The surface covered by this antibody Fv was a mostly helical patch on a carrier domain-containing protein from the Rhizobium/Agrobacterium group. It offered a cluster of hydrophobic side chains, with polar and charged groups around them.

The target sequence: MLDVRSIIRFSLEQSGLGPTRIAEVLAGSQMFGATGILNSLELVHFVARLSEELNIDVFTFMSDLDITSSTAFQSIDDLSRFIESKVNRAA

The starting antibody: VH: EVKLEESGGGLVQPGGSMKLSCAASGFTFSDYAMNWVRQSPEKGLEWVAEIRSKAQNYAIYYAESVKERFTILRDDSKSSVYLQMNSLRAEDTGIYYCSRSIEIPEYGISLGMDVWGAGTTVTVSS VL: DIQMTQSPTSLSASVGETVTITCRTSENIFLFMTWYQQKQGKSPQVLVYNADNLGDGVPSRFSGSGSGTQYSLKINSLQPEDFGTYYCQHPGRKSTTFGGGTKLEIK

Backbone model:
Amino acid sequence: MLDVRSIIRFSLEQSGLGPTRIAEVLAGSQMFGATGILNSLELVHFVARLSEELNIDVFTFMSDLDITSSTAFQSIDDLSRFIESKVNRAA
Amino acid sequence: EVKLEESGGGLVQPGGSMKLSCAASGFTFSDYAMNWVRQSPEKGLEWVAEIRSKAQNYAIYYAESVKERFTILRDDSKSSVYLQMNSLRAEDTGIYYCSRSIEIPEYGISLGMDVWGAGTTVTVSS
Amino acid sequence: DIQMTQSPTSLSASVGETVTITCRTSENIFLFMTWYQQKQGKSPQVLVYNADNLGDGVPSRFSGSGSGTQYSLKINSLQPEDFGTYYCQHPGRKSTTFGGGTKLEIK
Repeated sequence: MLDVRSIIRFSLEQSGLGPTRIAEVLAGSQMFGATGILNSLELVHFVARLSEELNIDVFTFMSDLDITSSTAFQSIDDLSRFIESKVNRAA
Repeated sequence: EVKLEESGGGLVQPGGSMKLSCAASGFTFSDYAMNWVRQSPEKGLEWVAEIRSKAQNYAIYYAESVKERFTILRDDSKSSVYLQMNSLRAEDTGIYYCSRSIEIPEYGISLGMDVWGAGTTVTVSS
Repeated sequence: DIQMTQSPTSLSASVGETVTITCRTSENIFLFMTWYQQKQGKSPQVLVYNADNLGDGVPSRFSGSGSGTQYSLKINSLQPEDFGTYYCQHPGRKSTTFGGGTKLEIK
């Protein structure tokens, strides 16, 4: 069973976020956008690490993440649902 | 100080050949992808070719308009990148810039070009 | 092939004004948009990379924004040295594309 929350935590740590900002993300704060916890470069690093942990090609993964039409970065719950949809589809 | 210096441009007839050189200094050359970008009044900035860093196994990419006519090469021991241009056409006329890529090295993600040379002019004319 | 539509093609503005230049793409490029300034007779210089990250030494009056298919470069309080040509660029995986440019002139 894939532990999506642990993978997200690890990927945030590898993207240079400190414990306070990671805790805010894990508590449900918006991840990207005007009030988001991550800046754009942190987001790219995070998504790249996440794709590596999930064994999905990074450019394919990012192409499915249209920020203007996707809710994936509005909360950790939304991102978890997106990840689960990708892993189940790839299996 | 990070520098790139192009050379080798000039006047050449259609169908001719020319080799451009770019000498780099002030950084660890083998760690960076390098590009050629050309500029003309008609087309503006047009990317021509890229050769990736040692960590990316020196992967090479070309614009479709120059594929099979141009060859990009690098020599890390001389901190230099080259562009061999064959079967030149009038539309290849322009200023040719050498540039260094910004990248996220672990993933081969390019973020653009942070260092540019002053350029060398290539004129393809009868 | 990703097509880039940069607008406006030219723009006249006075020192002290605020201007915005826009680049639209034919498909989602996530955040991979970079902006360059080219002064007359000089080579391009990076201003903003990855949509909103300022290059080293770039004044804070420059800012980038956008995601997906639409990106903007904003210049607050124009200075005399800001006049020139601006280009957007999508640095792709195996190729790269530049926008057509925006010439910013003194009004």

Residues are numbered sequentially along each chain, not by an antibody convention. Every structure here, and every gain or loss in binding, was computed rather than measured. Each mutant was built on and compared with the template, meaning the best design up to that point.

## Mutant 1

We began with light-chain F30Y and D52G. Phe30 lay against the target's Leu43, Val44, Met62, Leu65 and Ile67, while Asp52 hydrogen-bonded to target Ser40. Predicted binding was much weaker, and the antibody could not be placed reliably. A hydroxyl may have been costly among those hydrophobic residues, though the glycine could also have loosened its loop.

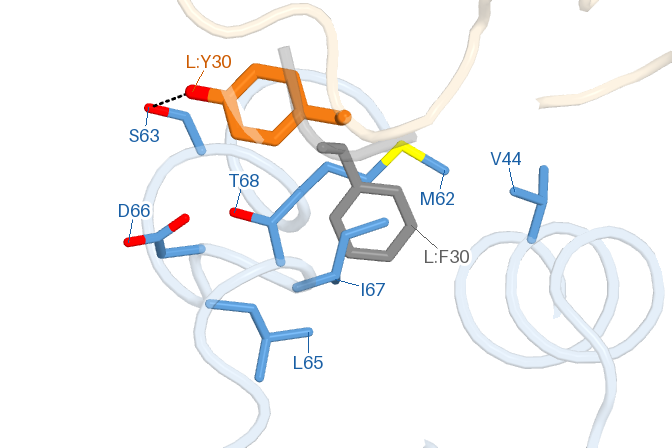
Light-chain F30Y near target Val44, Met62 and Leu65, with the old side chain gray, the new one orange and target residues blue. Each close-up shows one of several predicted models, with close polar atoms joined by dashes; the text follows the consensus of the predictions, so the two can differ.

## Mutant 2

Next came light-chain N28A and D52I. Asn28 hydrogen-bonded to the backbone of target Ser63 and touched Asp66, and Asp52 bonded to target Ser40. The pair gave weaker predicted binding. Both replacements stayed in contact without those hydrogen bonds, and light-chain Phe30 traded target Leu65 and Ile67 for Asp66. These shifts did not reveal which change was responsible.

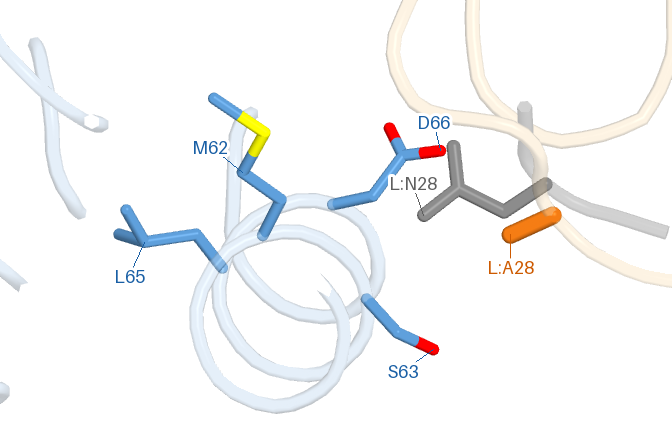
Light-chain N28A beside target Ser63 and Asp66.

## Mutant 3

In the heavy chain, Y58S was paired with Y107L. Tyr58 had no lasting contact, whereas Tyr107, in CDR-H3, rested on target Ala48 and Glu52 and hydrogen-bonded to Arg49 and Glu52. Binding was predicted to be far weaker. Leucine reached target Ala48 and Val58, and heavy-chain Glu106 gained a salt bridge to target Arg49. That probably could not replace a ring and hydroxyl suited to this partly polar site.

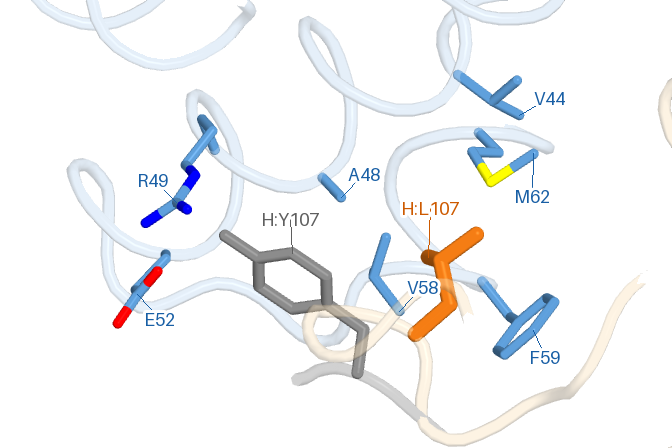
Heavy-chain Y107L with target Ala48, Arg49, Glu52 and Val58.

## Mutant 4

Light-chain L31N and N50H altered two neighbours of target Ser40. Leu31 touched it along with target Phe32 and Ile67, and Asn50 held it through side-chain and backbone hydrogen bonds. Predicted binding became much weaker, with no dependable model of the complex. Asparagine may have been too polar for leucine's place, or histidine the wrong shape for those bonds.

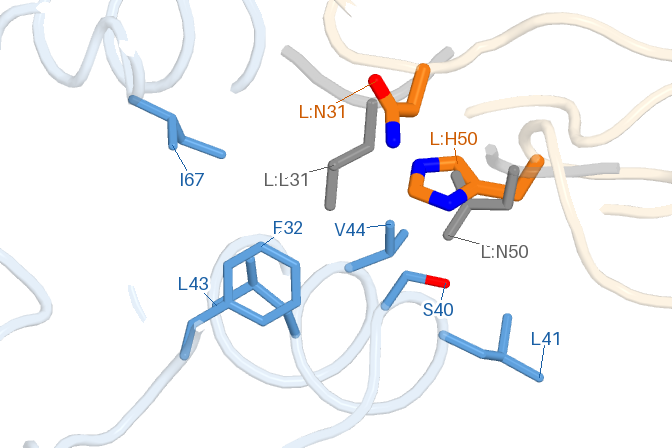
Light-chain L31N and N50H around target Phe32, Ser40 and Ile67.

## Mutant 5

Heavy-chain I104E came with light-chain F32G. The isoleucine leaned on target His45, and the phenylalanine covered target Val44 and Met62. The result was far weaker predicted binding and an uncertain placement. Removing the ring plausibly left a hydrophobic gap, and glutamate may have added the cost of burying a charge.

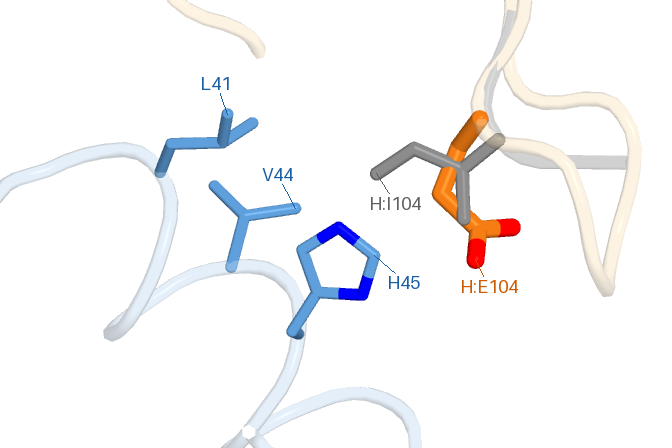
Heavy-chain I104E, laid onto the template's pose, near target Leu41, Val44 and His45.

## Mutant 6

Here the changes were heavy-chain G108L and light-chain D52N. Gly108 only grazed target Phe59, and Asp52 had its hydrogen bond to target Ser40. Predicted binding was much weaker, and no trustworthy arrangement emerged. Glycine permits tight turns in little space, so leucine may have distorted CDR-H3, but its effect was not isolated.

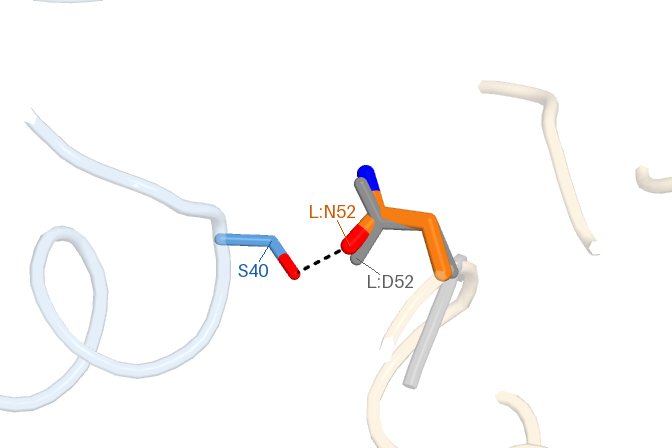
Light-chain D52N beside target Ser40.

## Mutant 7

Two tyrosines entered as heavy-chain I104Y and light-chain N28Y. Ile104 had touched target His45, while Asn28 had met target Asp66 and bonded to the Ser63 backbone. Together they made predicted binding far weaker. The rings still touched His45 and Asp66, and only the Ser63 bond disappeared. The contacts hardly explained so large a drop, although added bulk was a possible cause.

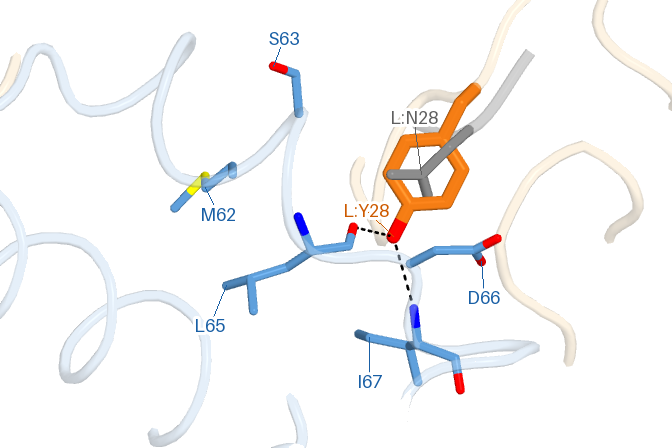
Light-chain N28Y near target Ser63, Leu65 and Asp66.

## Mutant 8

This mutant carried light-chain F32P and R93G. The phenylalanine sat on target Val44 and Met62, and the arginine, in CDR-L3, formed a salt bridge with target Asp57 and lay against Phe59. Binding came out much weaker in the prediction, with the antibody's position unresolved. Losing both a ring and a charge pair was a likely cause, and either replacement could have reshaped its loop.

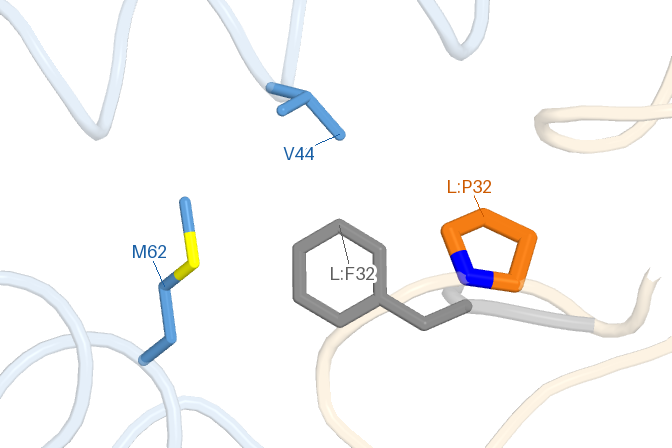
Light-chain F32P, laid onto the template's pose, with target Val44 and Met62.

## Mutant 9

Heavy-chain F29L accompanied light-chain D52F. Phe29, in CDR-H1, made no consistent contact, and Asp52, in CDR-L2, hydrogen-bonded to target Ser40. Predicted binding was stronger, and both changes passed into the template.

The new phenylalanine lay against Ser40, and light-chain Ser67, in the framework, gained a hydrogen bond to target Thr68. A ring may have served better than a charge that must shed water to bind. Heavy-chain Leu29 stayed off the interface, though it could have contributed indirectly.

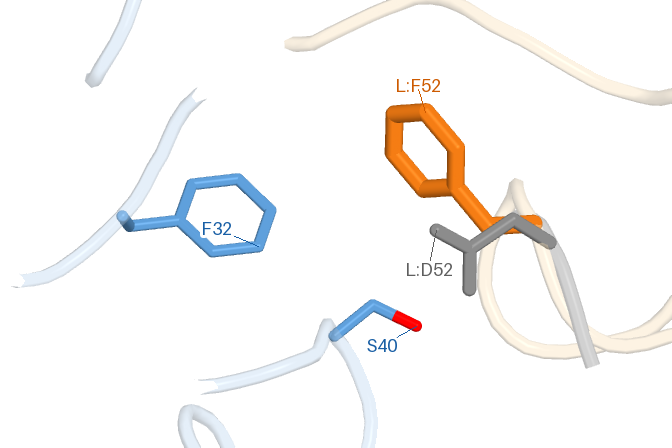
Light-chain D52F beside target Phe32 and Ser40.

## Mutant 10

The new template received heavy-chain I104Y and light-chain F52Q, at residues touching target His45 and Ser40 respectively. Much weaker predicted binding followed. Tyrosine additionally reached target Val44 and glutamine target Phe32, but heavy-chain Ile109 left Val44, and light-chain Asn50 and Ser67 each lost a hydrogen bond. With I104Y now in two poor mutants, crowding by its ring seemed plausible.

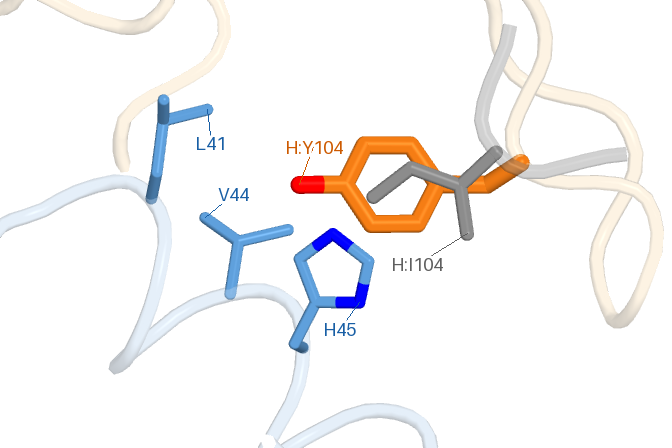
Heavy-chain I104Y with target Leu41, Val44 and His45.

## Mutant 11

Heavy-chain Y107D was combined with light-chain L31Y. Tyr107 covered target Ala48 and hydrogen-bonded to Glu52, while Leu31 contacted target Phe32, Ser40 and Ile67. Predicted binding was far weaker, and the complex could not be modelled with confidence. Glu52 may have repelled the aspartate, and tyrosine may have overfilled leucine's space.

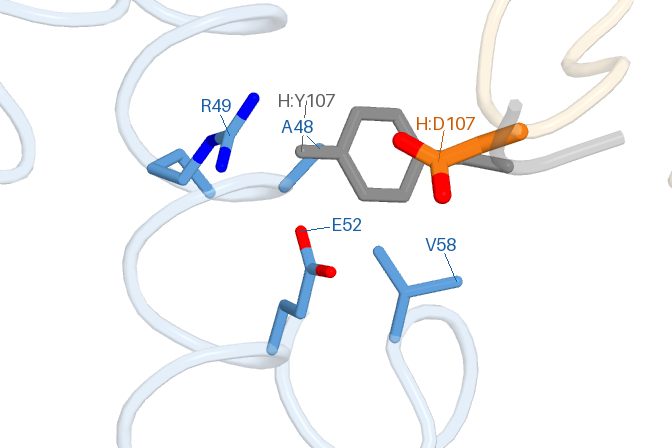
Heavy-chain Y107D, laid onto the template's pose, near target Ala48, Arg49 and Glu52.

## Mutant 12

Heavy-chain Y107R and L111F both fell in CDR-H3. Tyr107 engaged target Ala48 and Glu52, and Leu111 just brushed target Leu41. This pair also left predicted binding much weaker, without a reliable placement. Arginine might seem a natural partner for Glu52, but the site perhaps needed tyrosine's flat ring, or else the new phenylalanine crowded the loop.

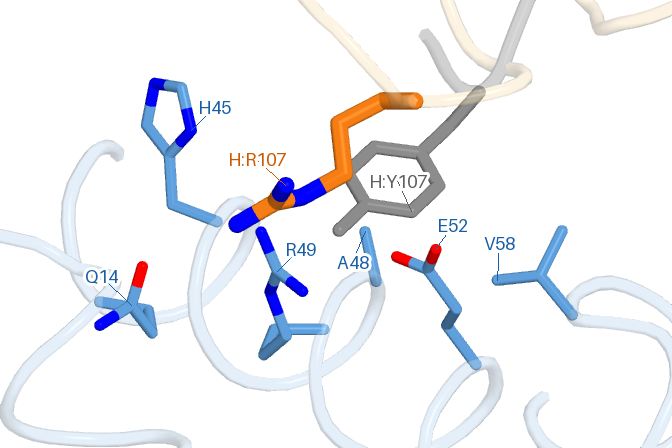
Heavy-chain Y107R among target Ala48, Arg49 and Glu52.

## Mutant 13

We returned to the light chain for F30L and N50F. Phe30 nestled among target Leu43, Val44, Val47, Met62, Leu65 and Ile67, and Asn50 hydrogen-bonded to target Ser40. Binding was predicted to be weaker.

Leucine kept Met62 but otherwise met target Ser63 and Asp66. The new phenylalanine covered target Ser40, Leu41 and Val44 without hydrogen bonds. Its packing may have partly offset the loss of those bonds and leucine's shallower fit.

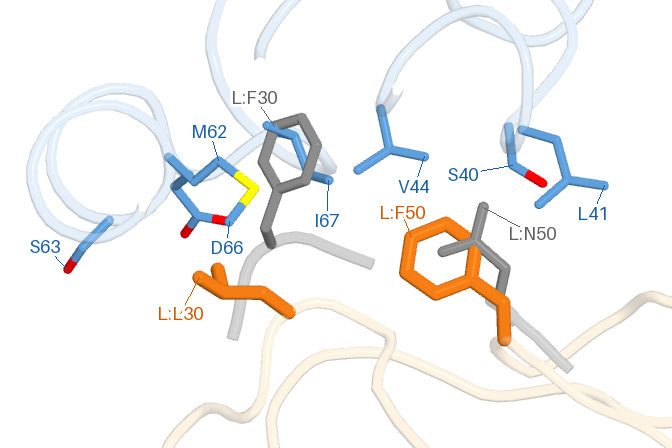
Light-chain F30L and N50F with target Ser40, Val44, Met62 and Asp66.

## Mutant 14

Heavy-chain G108W was joined by light-chain F30Y. Gly108 scarcely reached target Phe59, while Phe30 occupied the hydrophobic cluster around target Val44 and Met62. Predicted binding turned out far weaker, and no clear binding arrangement was found. A buried hydroxyl was again suspect, as was putting a large residue in place of this glycine.

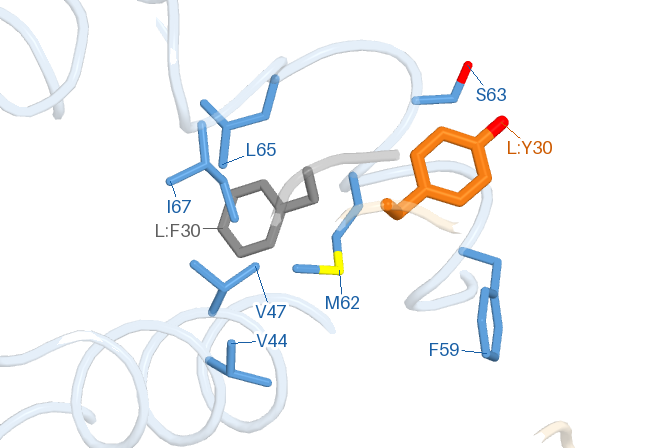
Light-chain F30Y near target Val44, Val47, Met62 and Leu65.

## Mutant 15

The next changes were light-chain N28G and N53I. In this template Asn28 hydrogen-bonded to the backbone of target Met62, Ser63 and Leu65 and touched Asp66, and Asn53 bonded to target Ser40. The mutant showed stronger predicted binding and became the template, carrying both changes forward.

Glycine barely met Asp66, but the backbones of light-chain Ile29 and Phe30 now hydrogen-bonded to it, while contacts with target Ile67 were lost. Ile53 settled against target Asn39 and Leu41. Glycine may have let CDR-L1 reposition, and isoleucine probably suited the exposed leucine, but neither could be credited alone.

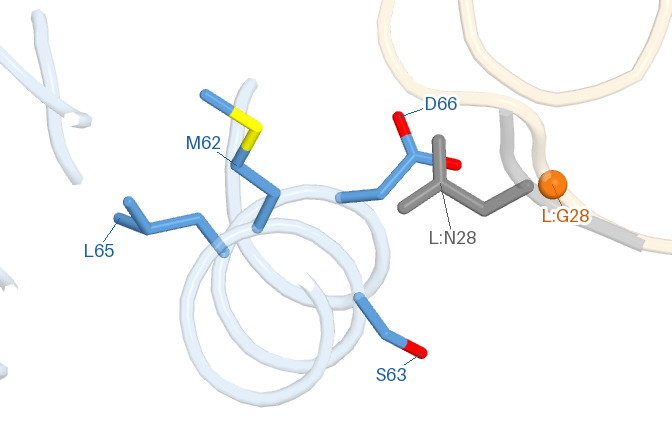
Light-chain N28G beside target Met62, Ser63, Leu65 and Asp66.

## Mutant 16

Light-chain F30L was then tried with F52Y. Phe30 now touched target Leu43, Val44, Met62 and Asp66, and Phe52 lay on target Phe32 and Ser40. Predicted binding was much weaker. Tyrosine kept the same partners, whereas leucine gained target Val47 but lost Leu43 and Val44. That suggested the missing ring at position 30 mattered, without excluding a cost from the added hydroxyl.

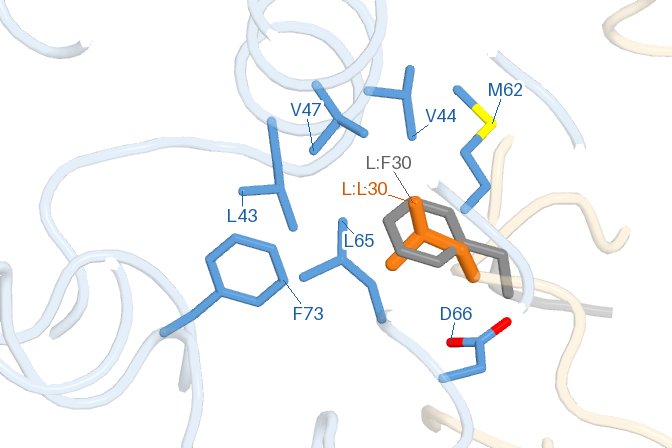
Light-chain F30L among target Leu43, Val44, Val47 and Met62.

## Mutant 17

Light-chain F30K and F32L replaced two CDR-L1 rings that shared target Val44 and Met62, with Phe30 also reaching target Leu43 and Asp66. The prediction was for far weaker binding, with no secure placement. Lysine probably brought an unwelcome charge to the hydrophobic cluster, and leucine offered less surface to cover it.

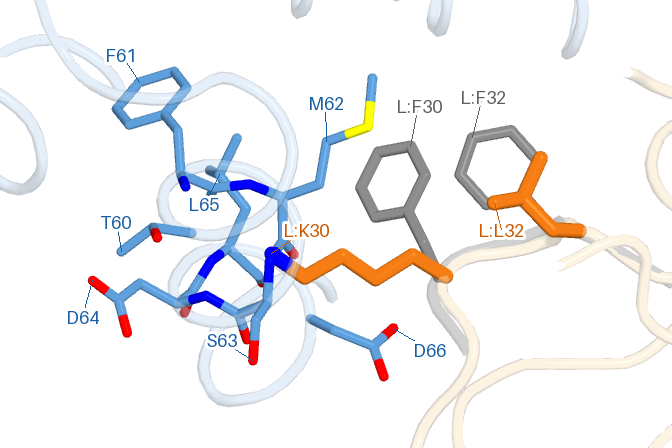
Light-chain F30K and F32L, laid onto the template's pose, near target Met62, Leu65 and Asp66.

## Mutant 18

Heavy-chain Y107V was paired with I109M. Tyr107 rested on target Ala48 and bonded to Glu52, and Ile109 bridged target Val44 and Phe59. Predicted binding was much weaker. Valine retained only Ala48 and methionine only Phe59. The antibody also shifted, losing its light-chain backbone bonds to target Asp66, which suggested that CDR-H3 helped to position the whole interface.

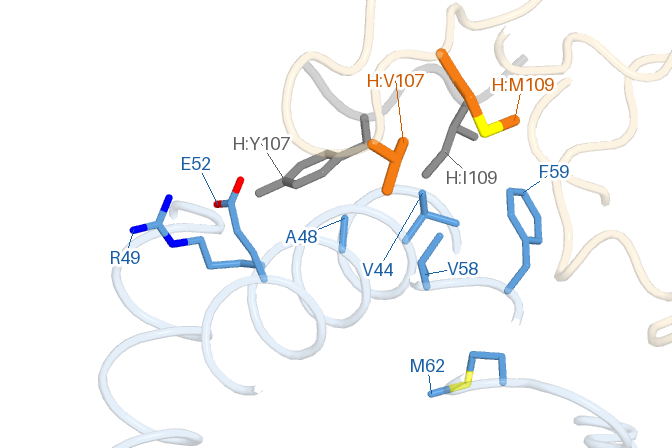
Heavy-chain Y107V and I109M with target Val44, Ala48, Glu52 and Phe59.

## What the target asked of a binder

The best design overall was mutant 15, carrying heavy-chain F29L and light-chain N28G, D52F and N53I. Its predicted binding was stronger than the starting antibody's, and its interface was modelled with confidence.

Its sequence: VH: EVKLEESGGGLVQPGGSMKLSCAASGFTLSDYAMNWVRQSPEKGLEWVAEIRSKAQNYAIYYAESVKERFTILRDDSKSSVYLQMNSLRAEDTGIYYCSRSIEIPEYGISLGMDVWGAGTTVTVSS VL: DIQMTQSPTSLSASVGETVTITCRTSEGIFLFMTWYQQKQGKSPQVLVYNAFILGDGVPSRFSGSGSGTQYSLKINSLQPEDFGTYYCQHPGRKSTTFGGGTKLEIK

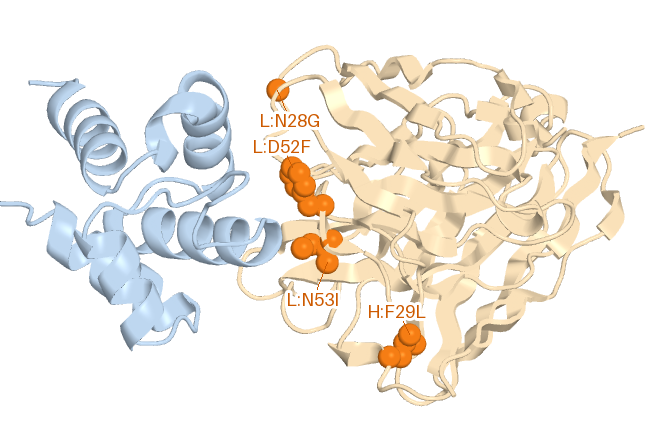
The final complex, with the target pale blue, the antibody pale orange and side chains that differ from the start as orange spheres.

Because the changes came in pairs, lessons about single positions remained inferences. In the light chain, the predictions favored phenylalanines at 30 and 32 over target Val44 and Met62, with Leu31 alongside, Asn50 hydrogen-bonding to target Ser40, and Arg93 pairing with target Asp57. They also favored hydrophobic residues at 52 and 53, and glycine at 28 with the adjacent backbone bonded to target Asp66.

In the heavy chain, they favored Tyr107 for packing and hydrogen bonding at target Ala48 and Glu52, Ile104 against target His45, Ile109 across target Val44 and Phe59, and glycine at 108.

The predictions argued against shrinking the central rings, adding a charge or hydroxyl at light-chain 30, or adding bulk at heavy-chain 104 and 108. They favored keeping that core intact and adjusting the light-chain rim, where some hydrogen bonds could be traded for hydrophobic packing or new backbone contacts.